# Nanobody variants against a 3-keto-disaccharide hydrolase domain-containing protein

The target is a bacterial 3-keto-disaccharide hydrolase domain-containing protein.

Target sequence: MAPSPAKGTGQDRGNSGVFLMDLYEVQVLDCYGNTTYADGMTAAIYGQFPPAVNACRPPGEWQTYDIVFHRPRFETDGKLLAPARMTVFHNGILVHECAVLTGPTAHKARPPYKMHDAKLPISLQDHDHPVRYRSIWLRELE

Starting nanobody, numbered sequentially along the chain: QVQLQESGGGLVQAGGSLRLSCAASGNTFSLRHNGWYRQAPGKEREFVAAIYGSDITFYADSVKGRFTISRDNAKNTVYLQMNSLKPEDTAVYYCASRFDYYWGQGTQVTVSS

Backbone model:
Amino acid sequence: MAPSPAKGTGQDRGNSGVFLMDLYEVQVLDCYGNTTYADGMTAAIYGQFPPAVNACRPPGEWQTYDIVFHRPRFETDGKLLAPARMTVFHNGILVHECAVLTGPTAHKARPPYKMHDAKLPISLQDHDHPVRYRSIWLRELE
Amino acid sequence: QVQLQESGGGLVQAGGSLRLSCAASGNTFSLRHNGWYRQAPGKEREFVAAIYGSDITFYADSVKGRFTISRDNAKNTVYLQMNSLKPEDTAVYYCASRFDYYWGQGTQVTVSS
């Protein structure tokens, strides 16, 4: 991904997002010399956990996310068997180590888990910022 | 730029229904991750409902079973169907895209007994 050139401050600077299963977001934001709330900065698990460090490179440069995602697992009656977990590398730097997600990501809310299909799409959030993506790879771990 | 416009608010008697609409304009992207929030006078803005790109939905406990969030991608519009309204539902209702980044101006809902 490559955030736009440095323009704006806080959440109004190169804002996007990568959603795992349409529900679990890793934040994309231009955080090079830019501050915002910790659980909304780039590579945060949005609204839940800030990244361990700000590994942002200058805007306009390509940056990498490597995400290891374990989907939540549910019993047949919808009870949560195991929560989602996420390990994230930002520009090769470990910023989340097997974080236990509280549920779908949201603003000013931590929704509980609700049973959903085992396979849902990855989606990219458009916030009317010229953020570009390339080399998007998916591999199932089994 | 994305602009969100809420409509459908108004005065309604307890037990009544309203449908709020949130129309997006200003670009071609779809509304994938959206929410409704509300703020009563003198209170903090609180979460009401969310809809995700897969149409999976979540509701605050206070509205679960009475409110339904939905989306019409062809019209770039998100809806909040509010049934069995109570005076406690009186608030300004805000539509938000990505739950915190784009906000509408709000629409007033007043529920009288």

Every structure and binding outcome described here is a computational prediction, not a measurement.

## I56Y + F58Y + R98N

The variant I56Y + F58Y + R98N is a poorer predicted binder than the starting design, which remains the reference. In the reference, CDR2 residue I56 lies against target L23 and H116, and F58 against target P104, P111 and K114. CDR3 residue R98 forms a salt bridge with target E25. Asparagine lacks that charge, but the variant cannot be placed reliably on the target, so the cause is uncertain.

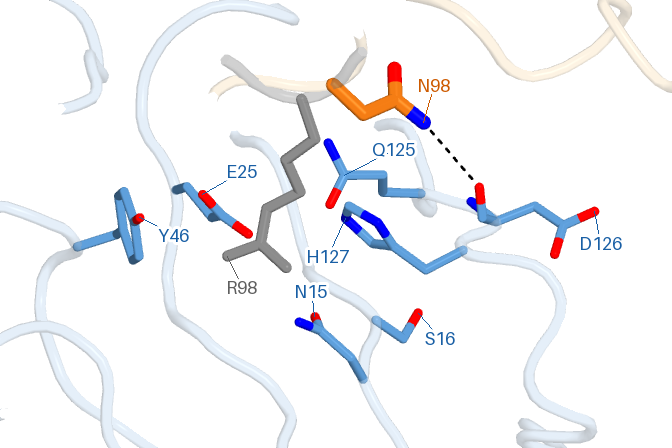
R98N near target E25, Q125 and H127, with the old side chain gray, the new one orange and target residues blue. Here and below, any dashes link polar atoms that lie close in one sampled model; the text follows the consensus of the predictions, so the two can differ.

## F58Y + R98Q + Y101I

The predicted effect of F58Y + R98Q + Y101I is negative. Glutamine removes the charge facing target E25, and isoleucine's side chain cannot reproduce the hydrogen bonds from CDR3 residue Y101 to target D12 and H129. Either loss could matter, although the new contacts are unresolved.

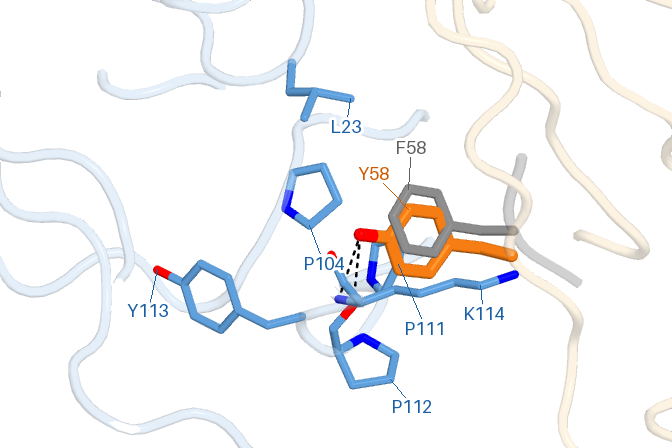
F58Y beside target P104, P111 and K114.

## H33S + Y52R + F99Y

H33S + Y52R + F99Y is expected to reduce affinity. In the reference, H33 in CDR1 touches target F19, Y52 in CDR2 rests on target L23 and P104, and F99 in CDR3 meets target H107. Serine offers less packing surface, and arginine brings charge to a nonpolar patch. With no dependable model of the complex, however, no single replacement can be blamed.

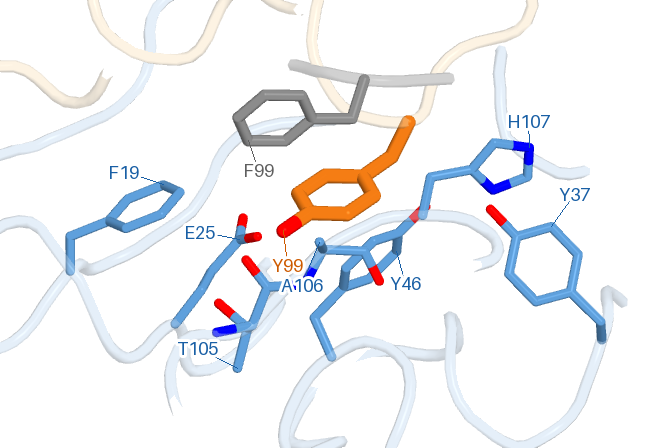
F99Y near target Y46, T105 and H107, with the variant laid onto the reference pose.

## R32V + Y52N + Y101V

With R32V + Y52N + Y101V, the nanobody is less likely to bind, by the model. Valine cannot keep the salt bridge between CDR1 residue R32 and target D22, and both tyrosines give way to smaller side chains. Lost charge pairing and aromatic packing are plausible causes, though the variant's position is uncertain.

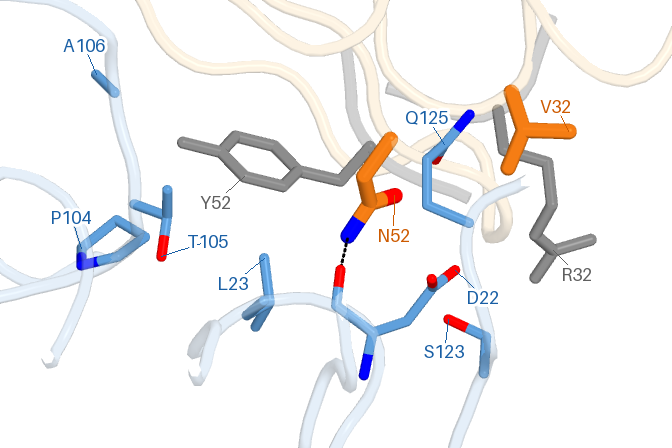
Y52N and R32V near target D22, L23, P104 and T105.

## F58Y + D100K + Y102P

F58Y + D100K + Y102P gives a better predicted binder and becomes the reference. Y58 keeps the packing partners of phenylalanine. In CDR3, D100 hydrogen-bonds to target Y37 and Y46, whereas K100 lies against target Y46, and P102 gives up the tyrosine's contact with target H127. Binder H33 also trades a hydrogen bond to target Q125 for one to D22. Lysine may suit a site rich in acidic residues, but these contacts do not clearly explain the gain.

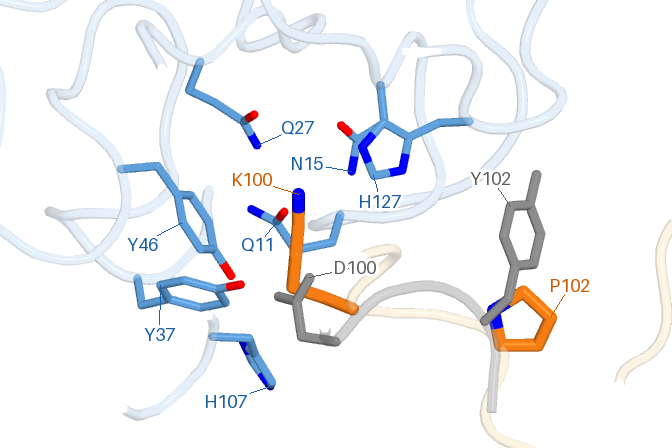
D100K and Y102P near target Y37, Y46, H107 and H127.

## Y52F + K100T

The Y52F + K100T variant is expected to be a weaker binder. Reference Y52 hydrogen-bonds to the backbone of target T105, and K100 contacts target Y46. Phenylalanine lacks the hydroxyl, and threonine lacks lysine's reach and charge. Either could be responsible, and no reliable binding geometry emerges to distinguish them.

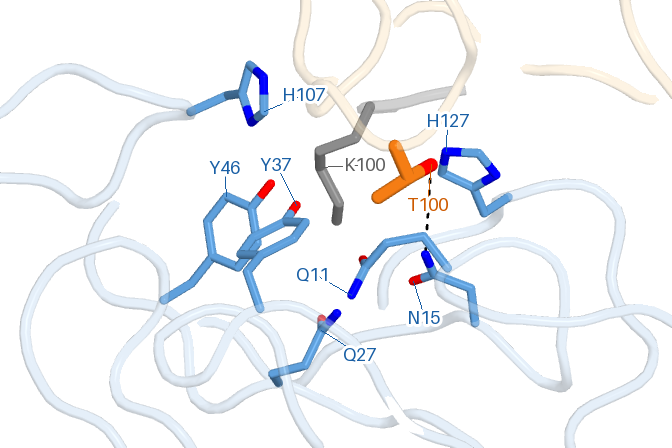
K100T near target N15, Q27 and Y46.

## G53R + I56Y + R98N

G53R + I56Y + R98N is expected to enhance affinity, and all three replacements are carried forward. In CDR2, R53 forms a salt bridge with target D22 in place of glycine's backbone hydrogen bond. Y56 leaves isoleucine's partners to lie against target P104 and K114 and hydrogen-bond to the backbone of P112. N98 loses the salt bridge to target E25 but touches Q125 and H127.

The new CDR2 contacts may outweigh that loss and the lost hydrogen bonds from binder H33 and S54 to target D22. I56Y and R98N also occur in the first, poorer variant, so a group's outcome need not hold for its members in another setting.

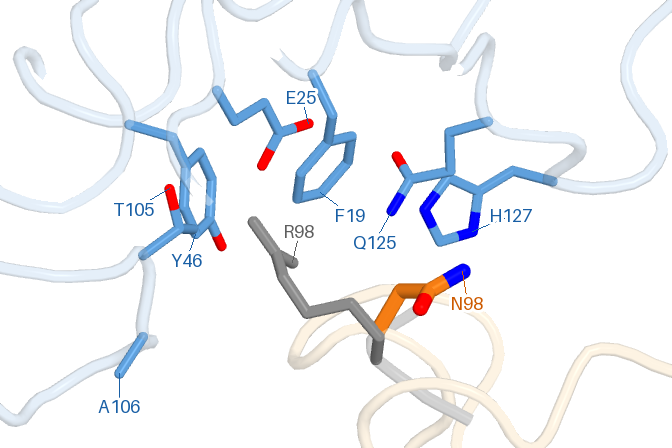
R98N among target E25, Q125 and H127.

## Y101E

Y101E alone has a negative predicted effect. Tyrosine rests against target D12 and makes a backbone hydrogen bond to target H127, while glutamate only grazes target H107 and H127. The nanobody shifts, and its Y56 loses the hydrogen bond to target P112. Removing the ring and placing a negative charge near target D12 probably costs more than a new salt bridge from binder R32 to target D128 returns.

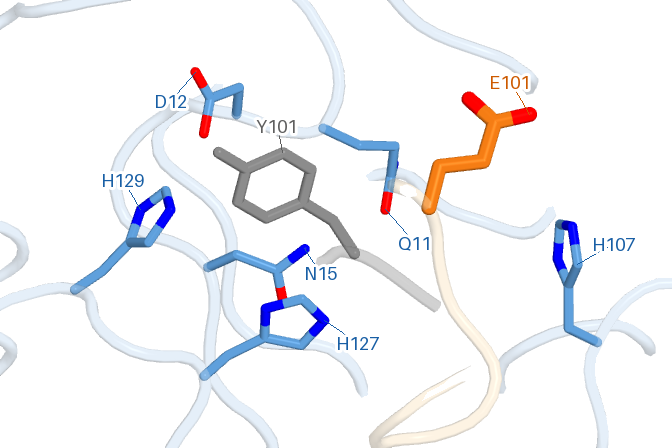
Y101E near target Q11, D12, H107 and H127.

## R53G + Y58F + N98R

Restoring three starting residues with R53G + Y58F + N98R yields a poorer predicted binder. Position 53 exchanges its salt bridge with target D22 for a backbone hydrogen bond. Positions 58 and 98 keep their packing partners, and R98 does not recover its bridge to target E25. Binder F99 and K100 also lose contacts with target T105 and S16, respectively, so the cost may be spread across CDR2 and CDR3.

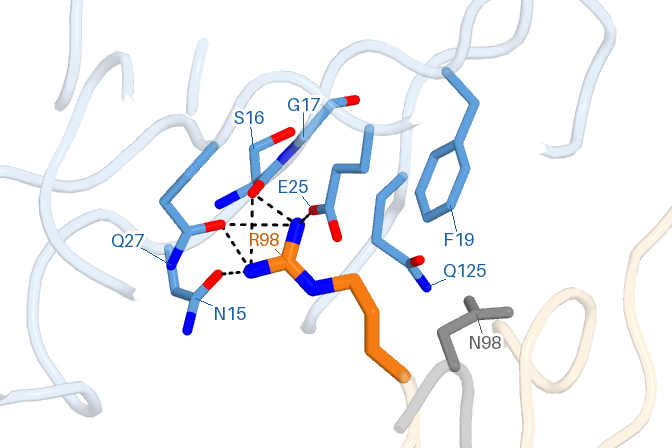
N98R near target F19, E25 and Q125.

## Y56N

Y56N makes the nanobody far less likely to bind, by the model. Reference Y56 spans target P104 and K114 and bonds to the backbone of P112, whereas the variant has no trustworthy placement. Asparagine can also form hydrogen bonds, which suggests that this proline-rich target loop needs the reach and broad surface of the larger residue.

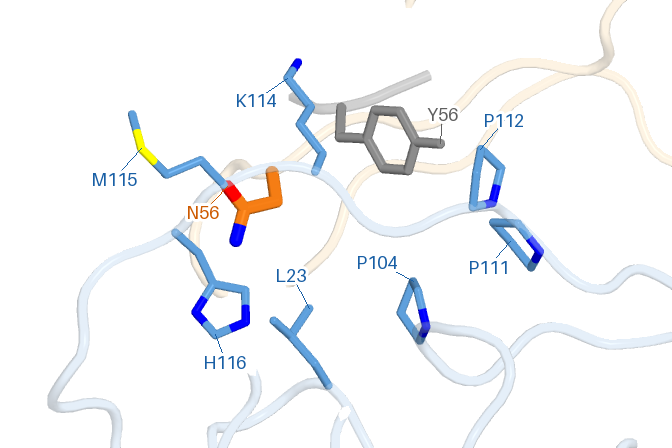
Y56N beside target P104, P112 and K114.

## H33R + S54V

H33R + S54V is expected to be a stronger binder and takes over as the reference. R33 preserves histidine's contacts with target F19 and the D22 backbone, adding a salt bridge to D22 and a hydrogen bond to target S123. In CDR2, S54 has no consistent partner, while V54 reaches target L23 and L120. Both charge pairing and hydrophobic packing plausibly help, but their shares cannot be separated.

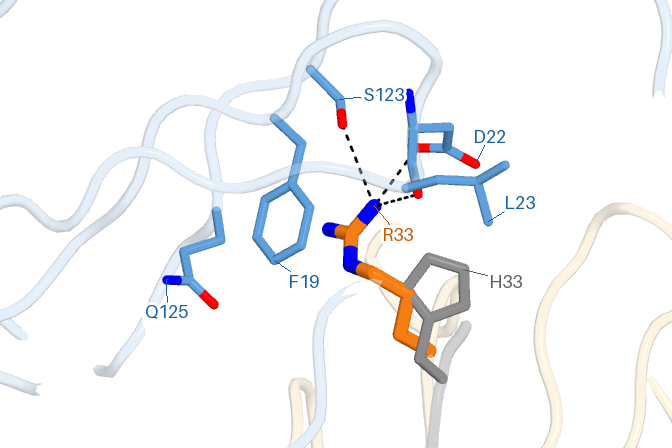
H33R near target F19, D22 and S123.

## R53P

The predicted effect of R53P is positive, and proline is kept. In the reference, where binder R32 and R33 both pair with target D22, R53 now only brushes that residue. P53 sits against both target D22 and L23. A compact nonpolar ring seems more useful here than another positive charge, and it may also stiffen CDR2.

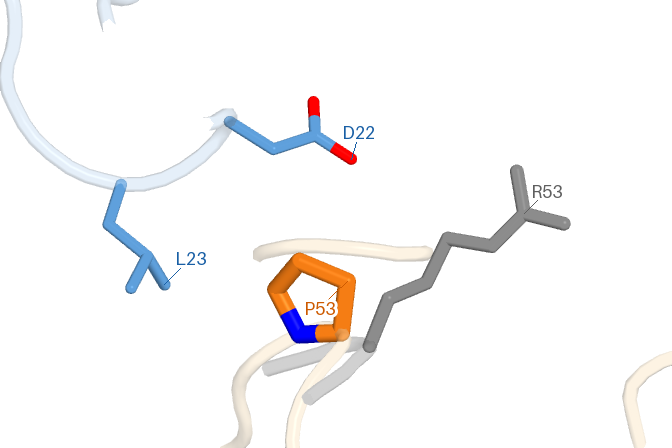
R53P beside target D22 and L23.

## R32I + F99G

R32I + F99G is expected to reduce affinity. I32 touches target F19, D22, S123 and Q125 but cannot form arginine's salt bridge. G99 makes a backbone hydrogen bond to target Y46 in place of the ring's packing against target T105, A106 and H107. Binder R33 also moves its salt bridge from target D22 to E25. The new contacts apparently fail to make up for those lost.

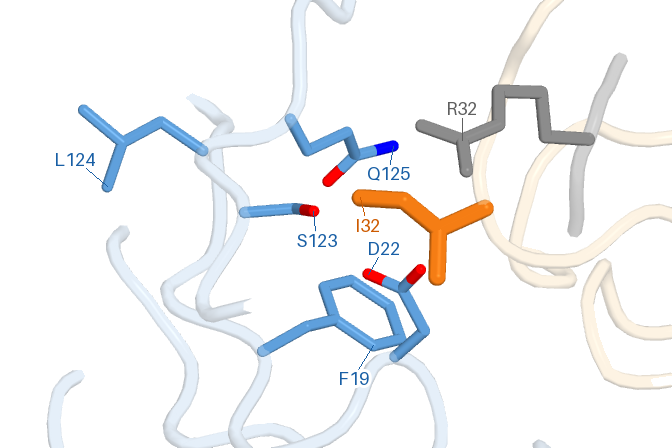
R32I near target F19, D22, S123 and Q125, with the reference laid onto the variant's pose.

## N27G + R32I + F99G

The combination N27G + R32I + F99G is a poorer predicted binder than the reference. CDR1 position 27 has no stable target contact before or after. I32 loses the bridge to target D22 without finding a lasting partner, and G99 only skims target Y37, Y46 and H107. The losses at positions 32 and 99 are the likelier causes.

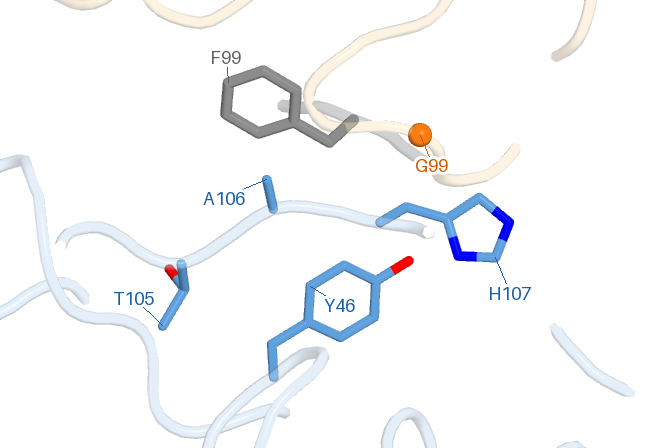
F99G in the triple variant, near target Y46, T105, A106 and H107.

## F99G

On its own, F99G is expected to give a weaker binder. Phenylalanine's packing against target T105, A106 and H107 gives way to glancing contacts, and binder P53, N98 and Y101 lose contacts with target L23, Q125 and Q11, respectively. The ring may therefore help seat the wider interface. Its removal is enough to worsen the prediction, which leaves the separate effect of R32I unknown.

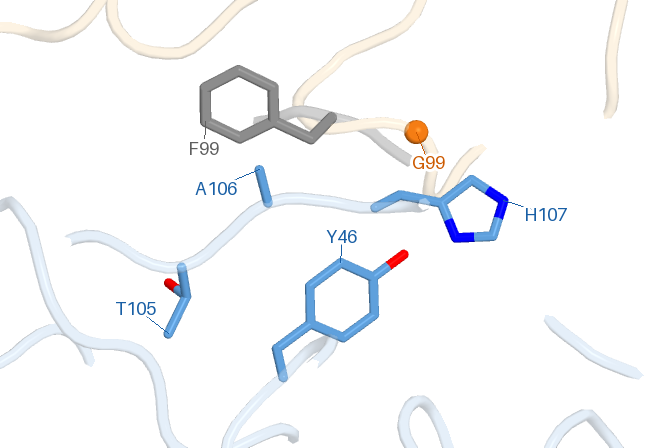
F99G alone, near target Y46, T105, A106 and H107.

## H33R + G53P + S54V + I56Y + F58Y + R98N + D100K + Y102P

The best design overall is the reference established by R53P. It is a far better predicted binder than the starting nanobody, and its interface is modelled with confidence.

Final sequence: QVQLQESGGGLVQAGGSLRLSCAASGNTFSLRRNGWYRQAPGKEREFVAAIYPVDYTYYADSVKGRFTISRDNAKNTVYLQMNSLKPEDTAVYYCASNFKYPWGQGTQVTVSS

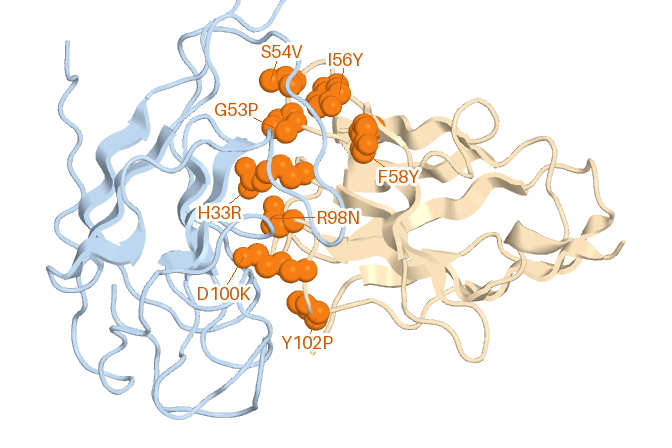
The whole final complex, with the target pale blue, the binder pale orange and side chains that differ from the start as orange spheres.

## What the predictions favor

The predictions favor positive side chains facing the target's acidic D22 and E25. In the final complex, binder R32 and R33 pair with D22, while K100 pairs with E25 and hydrogen-bonds to target N15, Q27 and Q125. With K100 present, neutral asparagine is accommodated at position 98.

Compact nonpolar residues, P53 and V54, suit the patch around target L23. Aromatic residues cover the target loop from P104 to K114: tyrosines at 52 and 56 combine packing with hydrogen bonds to its backbone, Y58 meets its prolines, and F99 rests on T105 to H107. Binder Y101 engages target Q11, D12 and H127.

The clearest changes to avoid, each tested alone, are a small polar residue such as asparagine at 56, glycine at 99 and glutamate at 101, with the largest predicted penalty at 56. The case for retaining R32, Y52 and K100 is less direct, resting on modelled contacts and combined replacements.